Interviewer: A lone tryptophan sits on a strand at this site on small ribosomal subunit protein uS11.

The target sequence is: MAKEAARVRRRERKNITSGVAHVNSTFNNTMITITDAQGNAIAWSSAGAKGFKGSRKSTPFAAQIAAEDCAKKAQEHGMKSLEVEVCGPGSGRESALRALQAAGFMITSIRDVTPIPHNGCRPRKKRRV

The starting minibinder, 63 residues long, is: SIFENFKRKARIVFYSVRKRLGGKGEEELRELLRMLLSVETIDEIMDFMERIEELYEKWLAEQ

Predicted structure:
């Protein structure tokens, strides 16, 4: 391994300094995707890709590992700040956020975008069949 | 839905991987796209995420 910081491989998108971290979770799974401002994925990871199985995929530790993996990859592209969007239930979102902060990202905002069917009745059900 | 959000992110990853591979692995990518388009569960999306990662690592190693 060369000490000359990535001279063997040049990053495709140098100086992508800000983006969005998408934390998708369920009771069984956690998936982390980091995108640039244009919506292109810069880095991605999941608990399954890191070898976690079954209910372990939604644990705080699995989410931490997935977020650390994503953070490392995003930093290779020069990323320094993130907005965070969380979607879905589960305890892994805090661990993922903490891992991103520990990696040195400036978290500029946190939004919960979980689709919630509160009121339950959207206009598409107006035929009542 | 939560499923549709997962699928949307998986689709974004697919197209970003294809762009980065620059024409490499197109046959395997087509198979994975077919898999992704036919998923019905989040577990299947997670399986897709594992396979796209394996494909990406394979073709990066062949540079």
């Amino acid at each position: 391994m060369a000490k000359e910081a990535a001279r063997v491989r040049r990053r495709e998108r140098k100086n992508i300094t800000s983006g969005v971290a998408h934390v998708n979770s369920t009771f069984n799974n956690t998936m982390i995707t980091i995108t640039d401002a244009q919506g292109n994925a810069i880095a991605w990871s999941s608990a399954g890709a890191k070898g976690f199985k079954g209910s372990r995929k939604s644990t705080p530790f699995a989410a931490q590992i997935a977020a650390e993996d994503c953070a490392k990859k995003a930093q290779e592209h020069g990323m320094k700040s993130l907005e965070v969007e969380v979607c879905g239930p589960g305890s892994g979102r805090e661990s993922a956020l903490r891992a991103l902060q520990a990696a040195g990202f400036m978290i500029t905002s946190i939004r919960d975008v979980t689709p919630i069917p509160h009121n339950g009745c959207r206009p598409r059900k107006k035929r009542r069949v | 839905s939560i499923f549709e959000n997962f699928k949307r992110k998986a689709r974004i990853v697919f197209y970003s991987v294809r762009k980065r591979l620059g024409g490499k692995g197109e046959e395997e990518l087509r198979e994975l796209l077919r898999m992704l388009l036919s998923v019905e569960t989040i577990d299947e999306i997670m399986d897709f995420m594992e396979r796209i990662e394996e494909l990406y690592e394979k073709w990066l190693a062949e540079q």

How do they meet?

Designer: All structures and binding effects here come from computation, and none from measurement. The binder's first and third helices lie against the target's strands and neighbouring loops, and both reach that tryptophan, W44.

Interviewer: What happens with the binder mutations K to Q at position 9 and F to Y at position 14?

Designer: Both are in helix 1, where K9 rests against target H22 and M31, and F14 has no lasting target contact. The design ranks about the same, so the start stays. Glutamine keeps the same partners, and tyrosine finds none.

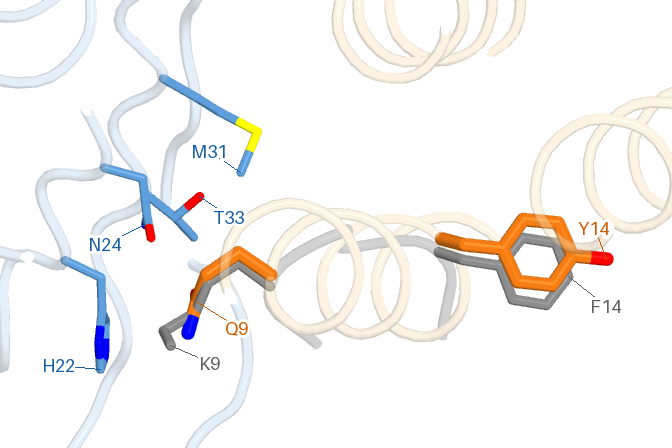
K to Q at position 9 and F to Y at position 14, with target H22 and M31; old side chains are gray, new ones orange and target residues blue. Dashes in these pictures mark polar contacts in a single prediction; a bond that most other predictions lack is treated as absent in the text.

Interviewer: And K to Q at position 9 with Y to K at position 56?

Designer: K9 touches target H22 and M31, while Y56, in helix 3, leans on target W44. Predicted binding is essentially unchanged, and neither mutation is kept. Both replacements preserve those contacts, though binder R20 loses its hydrogen bond to the backbone of target I42.

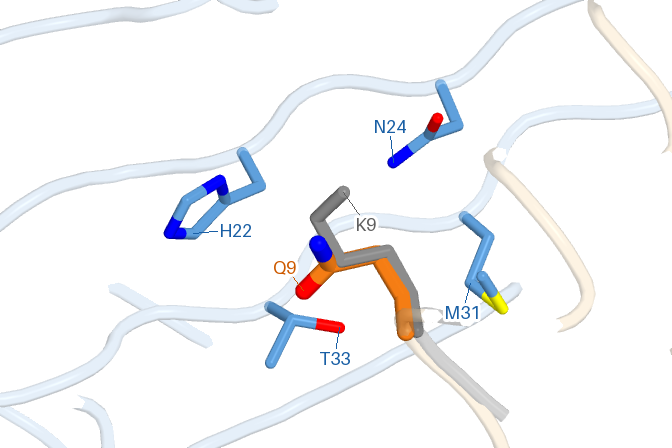
K to Q at position 9, beside target H22, N24 and M31.

Interviewer: What about N to H at position 5 and E to T at position 53?

Designer: N5, in helix 1, touches target C87. E53, in helix 3, hydrogen-bonds to target W44 and forms a salt bridge with target K73. The pair is predicted to stabilize the complex, giving the best design so far. Histidine adds target V113 and P115, while threonine keeps the hydrogen bond without the salt bridge. The ring may cover that loop better, but neither mutation is tested alone.

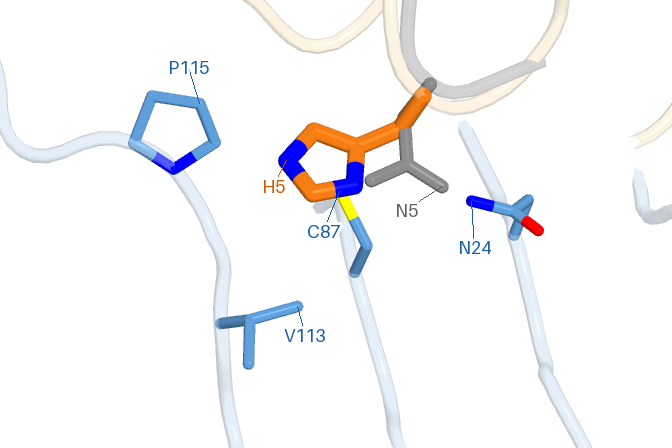
N to H at position 5, near target C87, V113 and P115.

Interviewer: From there, F to V at position 6 and V to L at position 13?

Designer: In helix 1, F6 lies across target N24, S25, T26 and M31, and V13 meets target W44. This design ranks far lower. Leucine still reaches W44, but valine retains only N24. Losing the broad aromatic surface probably hurts, despite new hydrogen bonds elsewhere, though leucine may contribute.

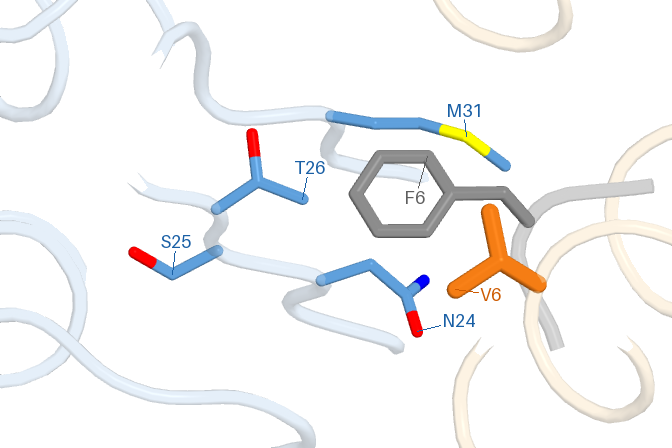
F to V at position 6, with target N24, S25, T26 and M31.

Interviewer: How about S to Y at position 1 and R to M at position 20?

Designer: S1, at the binder's tip, grazes target P115. R20, in helix 1, hydrogen-bonds to the backbone of target A41 and I42. Together the mutations are predicted to weaken binding. Tyrosine settles against target P115 and P117, and methionine against W44. Methionine cannot donate arginine's hydrogen bonds, which is the likely cost.

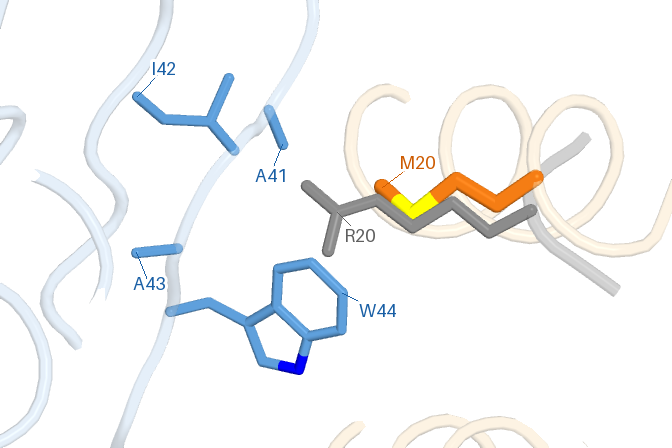
R to M at position 20, beside target A41, I42 and W44.

Interviewer: What follows from K to R at position 9 and E to D at position 57?

Designer: In the best design so far, K9 touches target H22 and M31 and forms a salt bridge with target E85. E57, in helix 3, has no regular partner. The design ranks lower. Arginine gains a hydrogen bond to H22 but lacks the salt bridge, possibly a poor trade. Aspartate makes no steady contact, and its weaker preference for helices could also matter.

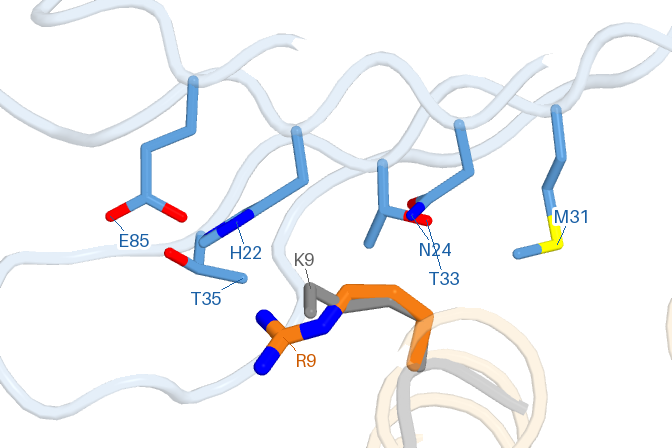
K to R at position 9, with target H22, M31 and E85.

Interviewer: And K to E at position 9 with D to S at position 43?

Designer: K9 has that bridge to target E85, and D43, in helix 3, hydrogen-bonds to target N29. These mutations are predicted to destabilize the complex. Glutamate hydrogen-bonds to target H22 but loses the bridge, and serine only brushes N29. Either a negative charge near E85 or the missing N29 bond could be responsible.

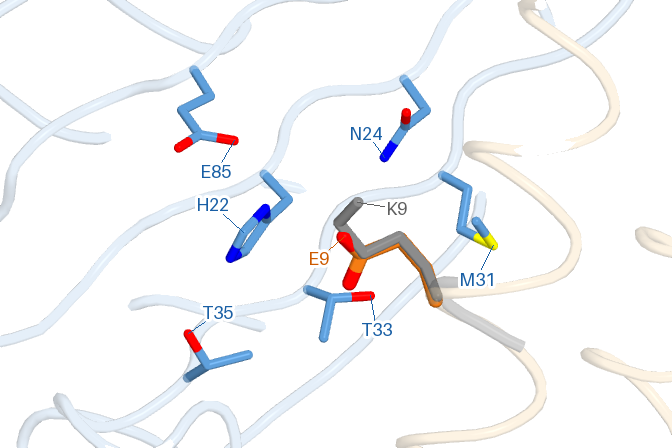
K to E at position 9, near target H22, M31 and E85.

Interviewer: Where do V to G at position 17 and E to Y at position 50 lead?

Designer: V17, in helix 1, presses against target W44, and E50, in helix 3, against target G48. That combination ranks lower. Neither replacement holds a lasting target contact. Glycine has no side chain to cover the tryptophan and tends to loosen helices, so it may share the cost with the lost G48 contact.

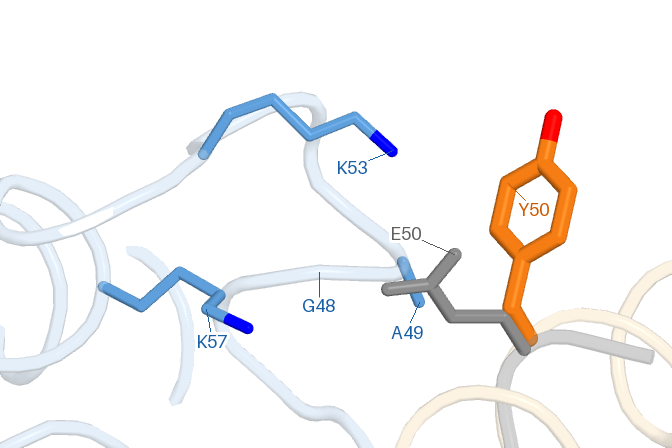
E to Y at position 50, with target G48, A49, K53 and K57.

Interviewer: What of H to L at position 5 and I to F at position 12?

Designer: H5 contacts target C87, V113 and P115, and I12, further along helix 1, sits on target A41. The result ranks much lower. Leucine loses V113, and phenylalanine meets target G39 in place of A41. The ring may be too bulky there, though the two effects cannot be separated.

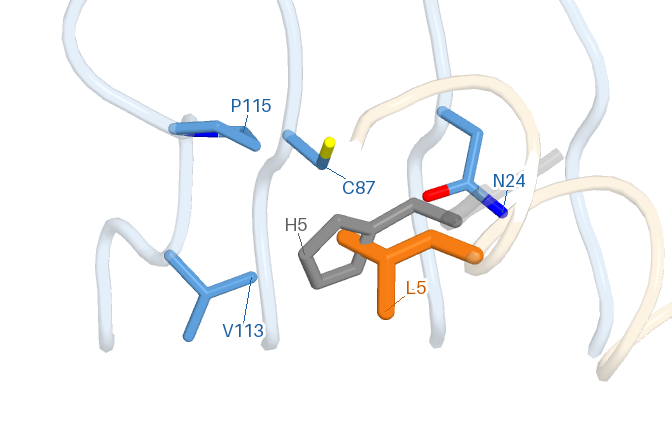
H to L at position 5, with target C87, V113 and P115.

Interviewer: Suppose it is S to L at position 1 and I to L at position 42?

Designer: S1 skims target P115, and binder I42, in helix 3, rests on target T26. The mutations are predicted to weaken binding greatly. Each leucine keeps its predecessor's contact, so the local contacts don't explain it. Elsewhere, binder D43 switches from target N29 to N28, and binder H5 and S16 lose some packing, perhaps reflecting an altered fit.

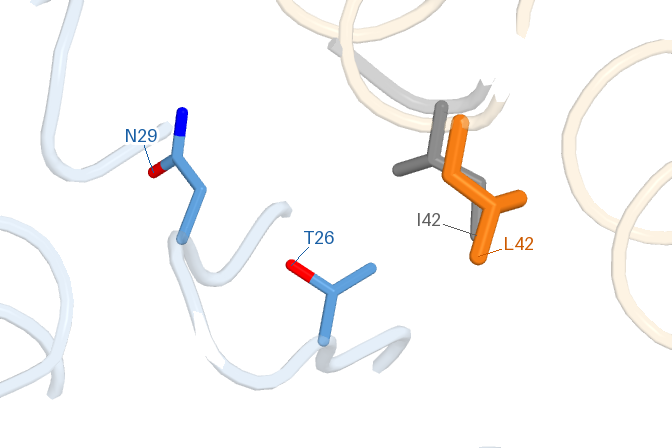
I to L at position 42, beside target T26 and N29.

Interviewer: How does V to L at position 13 fare with S to F at position 16?

Designer: V13 touches target W44. S16, a helical turn away, nestles against target A41 and hydrogen-bonds to its backbone. The pair is predicted to destabilize the complex severely. No reliable bound arrangement emerges, so the new contacts are unknown. Phenylalanine lacks serine's hydroxyl and may not fit, but leucine at 13, now present in two sharp falls, is also suspect.

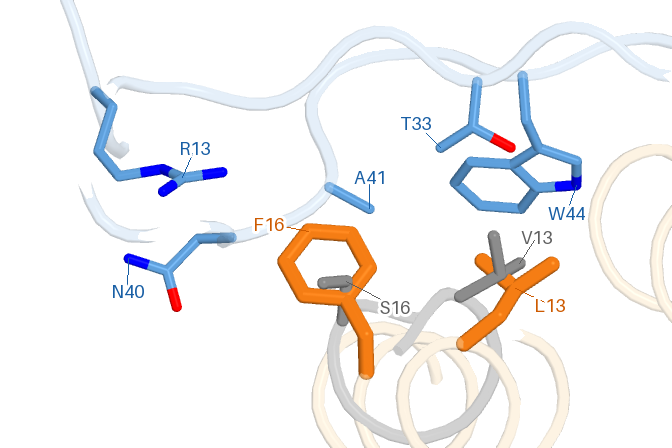
S to F at position 16 and V to L at position 13, with target T33, A41 and W44.

Interviewer: And K to N at position 9 with T to Y at position 53?

Designer: K9 contacts target H22, M31 and E85, while T53 hydrogen-bonds to target W44. These mutations are predicted to strengthen binding, and both join H5 in the best design so far. Asparagine exchanges lysine's contacts for a hydrogen bond to target N24, so the E85 bridge appears dispensable. Tyrosine spreads over target W44, S45, A49 and D69 and hydrogen-bonds to D69 and K73. Binder E57 gains a salt bridge to K73, although binder I2 and H5 lose some loop contacts. A ring tipped with a hydroxyl plausibly suits this mixed surface, but asparagine may share the credit.

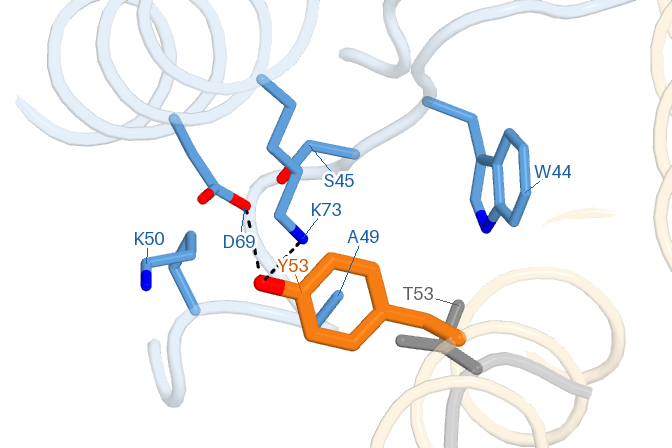
T to Y at position 53, with target W44, S45, A49, D69 and K73.

Interviewer: On that design, what about A to K at position 10 and L to F at position 60?

Designer: A10, in helix 1, only just reaches target M31, and L60, in helix 3, has no consistent target partner. The design ranks far lower. Neither new side chain holds on to the target, and the binder shifts, with its F6, I12 and V13 losing contacts while others form. Extra bulk may disturb how the binder's helices fit together.

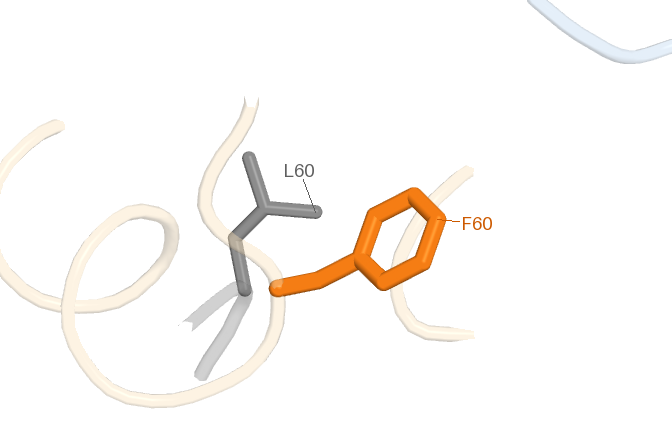
L to F at position 60, with the old binder laid onto the new pose and no target residue near enough to draw.

Interviewer: What comes of M to V at position 46 and Y to Q at position 53?

Designer: M46, in helix 3, lies against target N29 and M31, and Y53 spans the patch from target W44 to K73. This pairing is predicted to weaken binding. Valine misses M31, glutamine offers only a hydrogen bond to W44, and binder E57 loses its salt bridge. The smaller side chains probably leave too much surface uncovered.

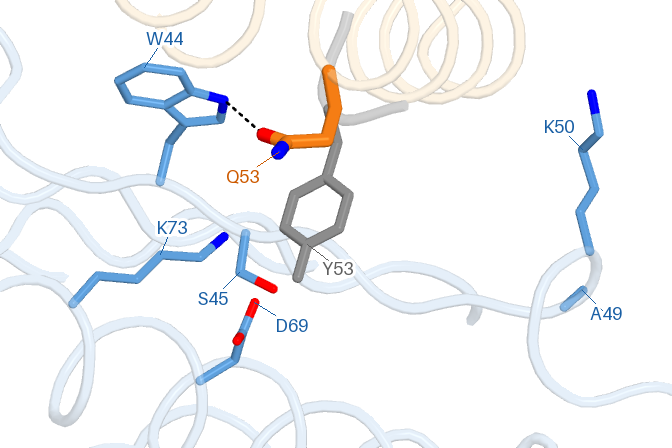
Y to Q at position 53, near target W44, D69 and K73.

Interviewer: How about I to M at position 2 and L to K at position 33?

Designer: I2, early in helix 1, touches target T114, and L33, in helix 2, has no persistent target contact. The ranking hardly moves, so neither mutation is carried forward. Methionine adds target G88, P89 and P115, and lysine finds no partner. Either those extra contacts are worth little, or lysine offsets them.

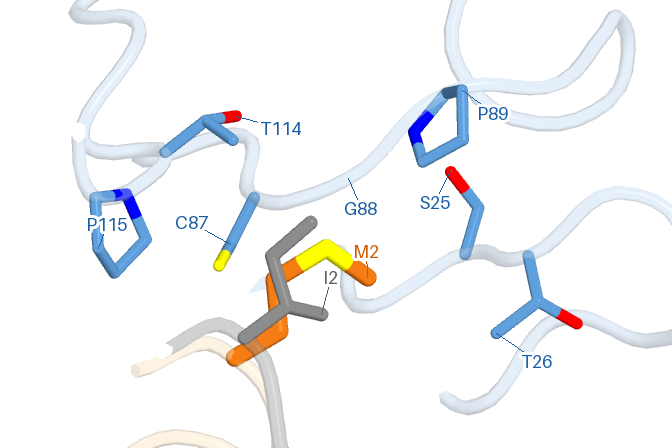
I to M at position 2, with target G88, P89, T114 and P115.

Interviewer: And I to M at position 2 with E to D at position 50?

Designer: I2 meets target T114, and E50 rests on target G48. Here the design ranks lower. Methionine adds target G88 and P89. Aspartate keeps G48 and hydrogen-bonds to target S46 and the backbone of A49. These gains don't explain the drop, but burying a charge or putting aspartate in a helix might.

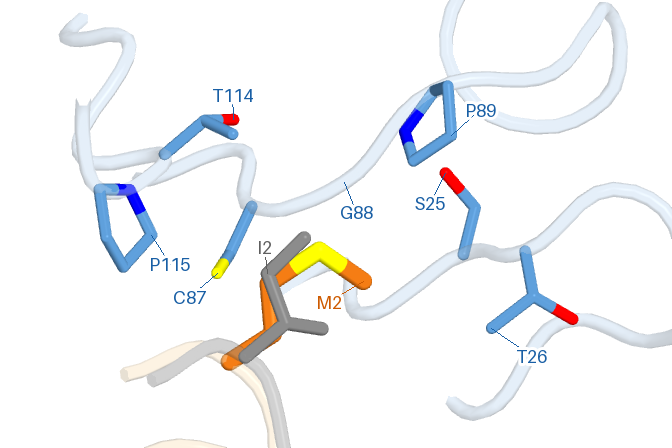
I to M at position 2, beside target G88, P89 and T114.

Interviewer: What happens with E to D at position 50 and E to D at position 57?

Designer: E50 touches target G48, and E57 pairs with target K73. Together they are predicted to destabilize the complex greatly. D50 again hydrogen-bonds to target S46 and A49, while D57 loses the salt bridge, probably for lack of reach. Every design with aspartate at either position ranks lower, even where there is no bridge to lose, so a less stable helix 3 may contribute.

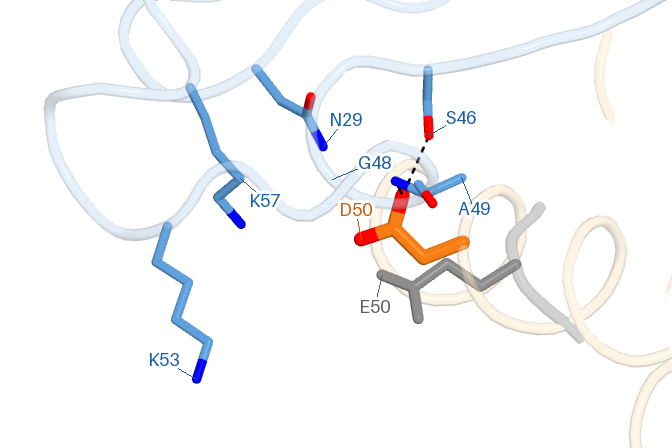
E to D at position 50, with target S46, G48 and A49.

Interviewer: Which design comes out best overall?

Designer: The one with N to H at position 5, K to N at position 9 and E to Y at position 53, reached by way of threonine. It ranks far higher than the start, and its interface is predicted with confidence.

Its sequence is: SIFEHFKRNARIVFYSVRKRLGGKGEEELRELLRMLLSVETIDEIMDFMERIYELYEKWLAEQ

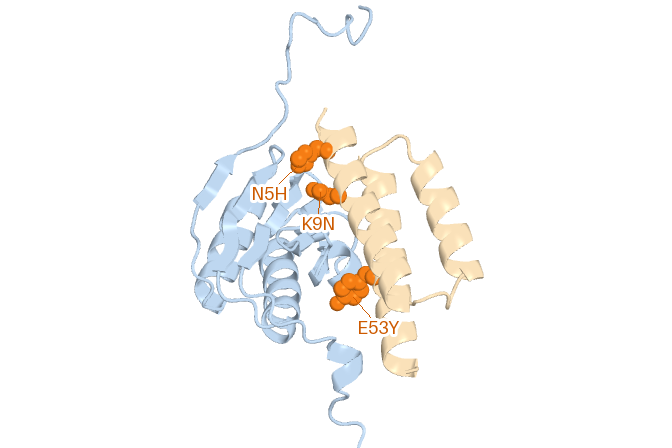
The whole final complex, with the target pale blue, the binder pale orange and the side chains that differ from the start as orange spheres.

Interviewer: So what does this target want from a binder?

Designer: The predictions favor surrounding target W44 with nonpolar and aromatic side chains, here binder V13, V17, M49, Y53 and Y56, though lysine appears tolerated at 56. Tyrosine at 53 also hydrogen-bonds to target D69 and K73, and glutamate at 57 is long enough to pair with K73. Across the neighbouring strands and loops, they favor histidine at 5, a broad ring at 6, a neutral amide at 9, isoleucine at 12 and 42, and a long nonpolar side chain at 46. A small hydroxyl-bearing residue at 16 and arginine at 20 satisfy the target backbone at A41 and I42.

Because the mutations come in pairs, individual blame is uncertain. Still, the predictions argue against shrinking positions 6, 17 or 46, enlarging 10, 12, 13 or 16, giving up the hydrogen bonds at 20, or placing aspartate at 50 or 57.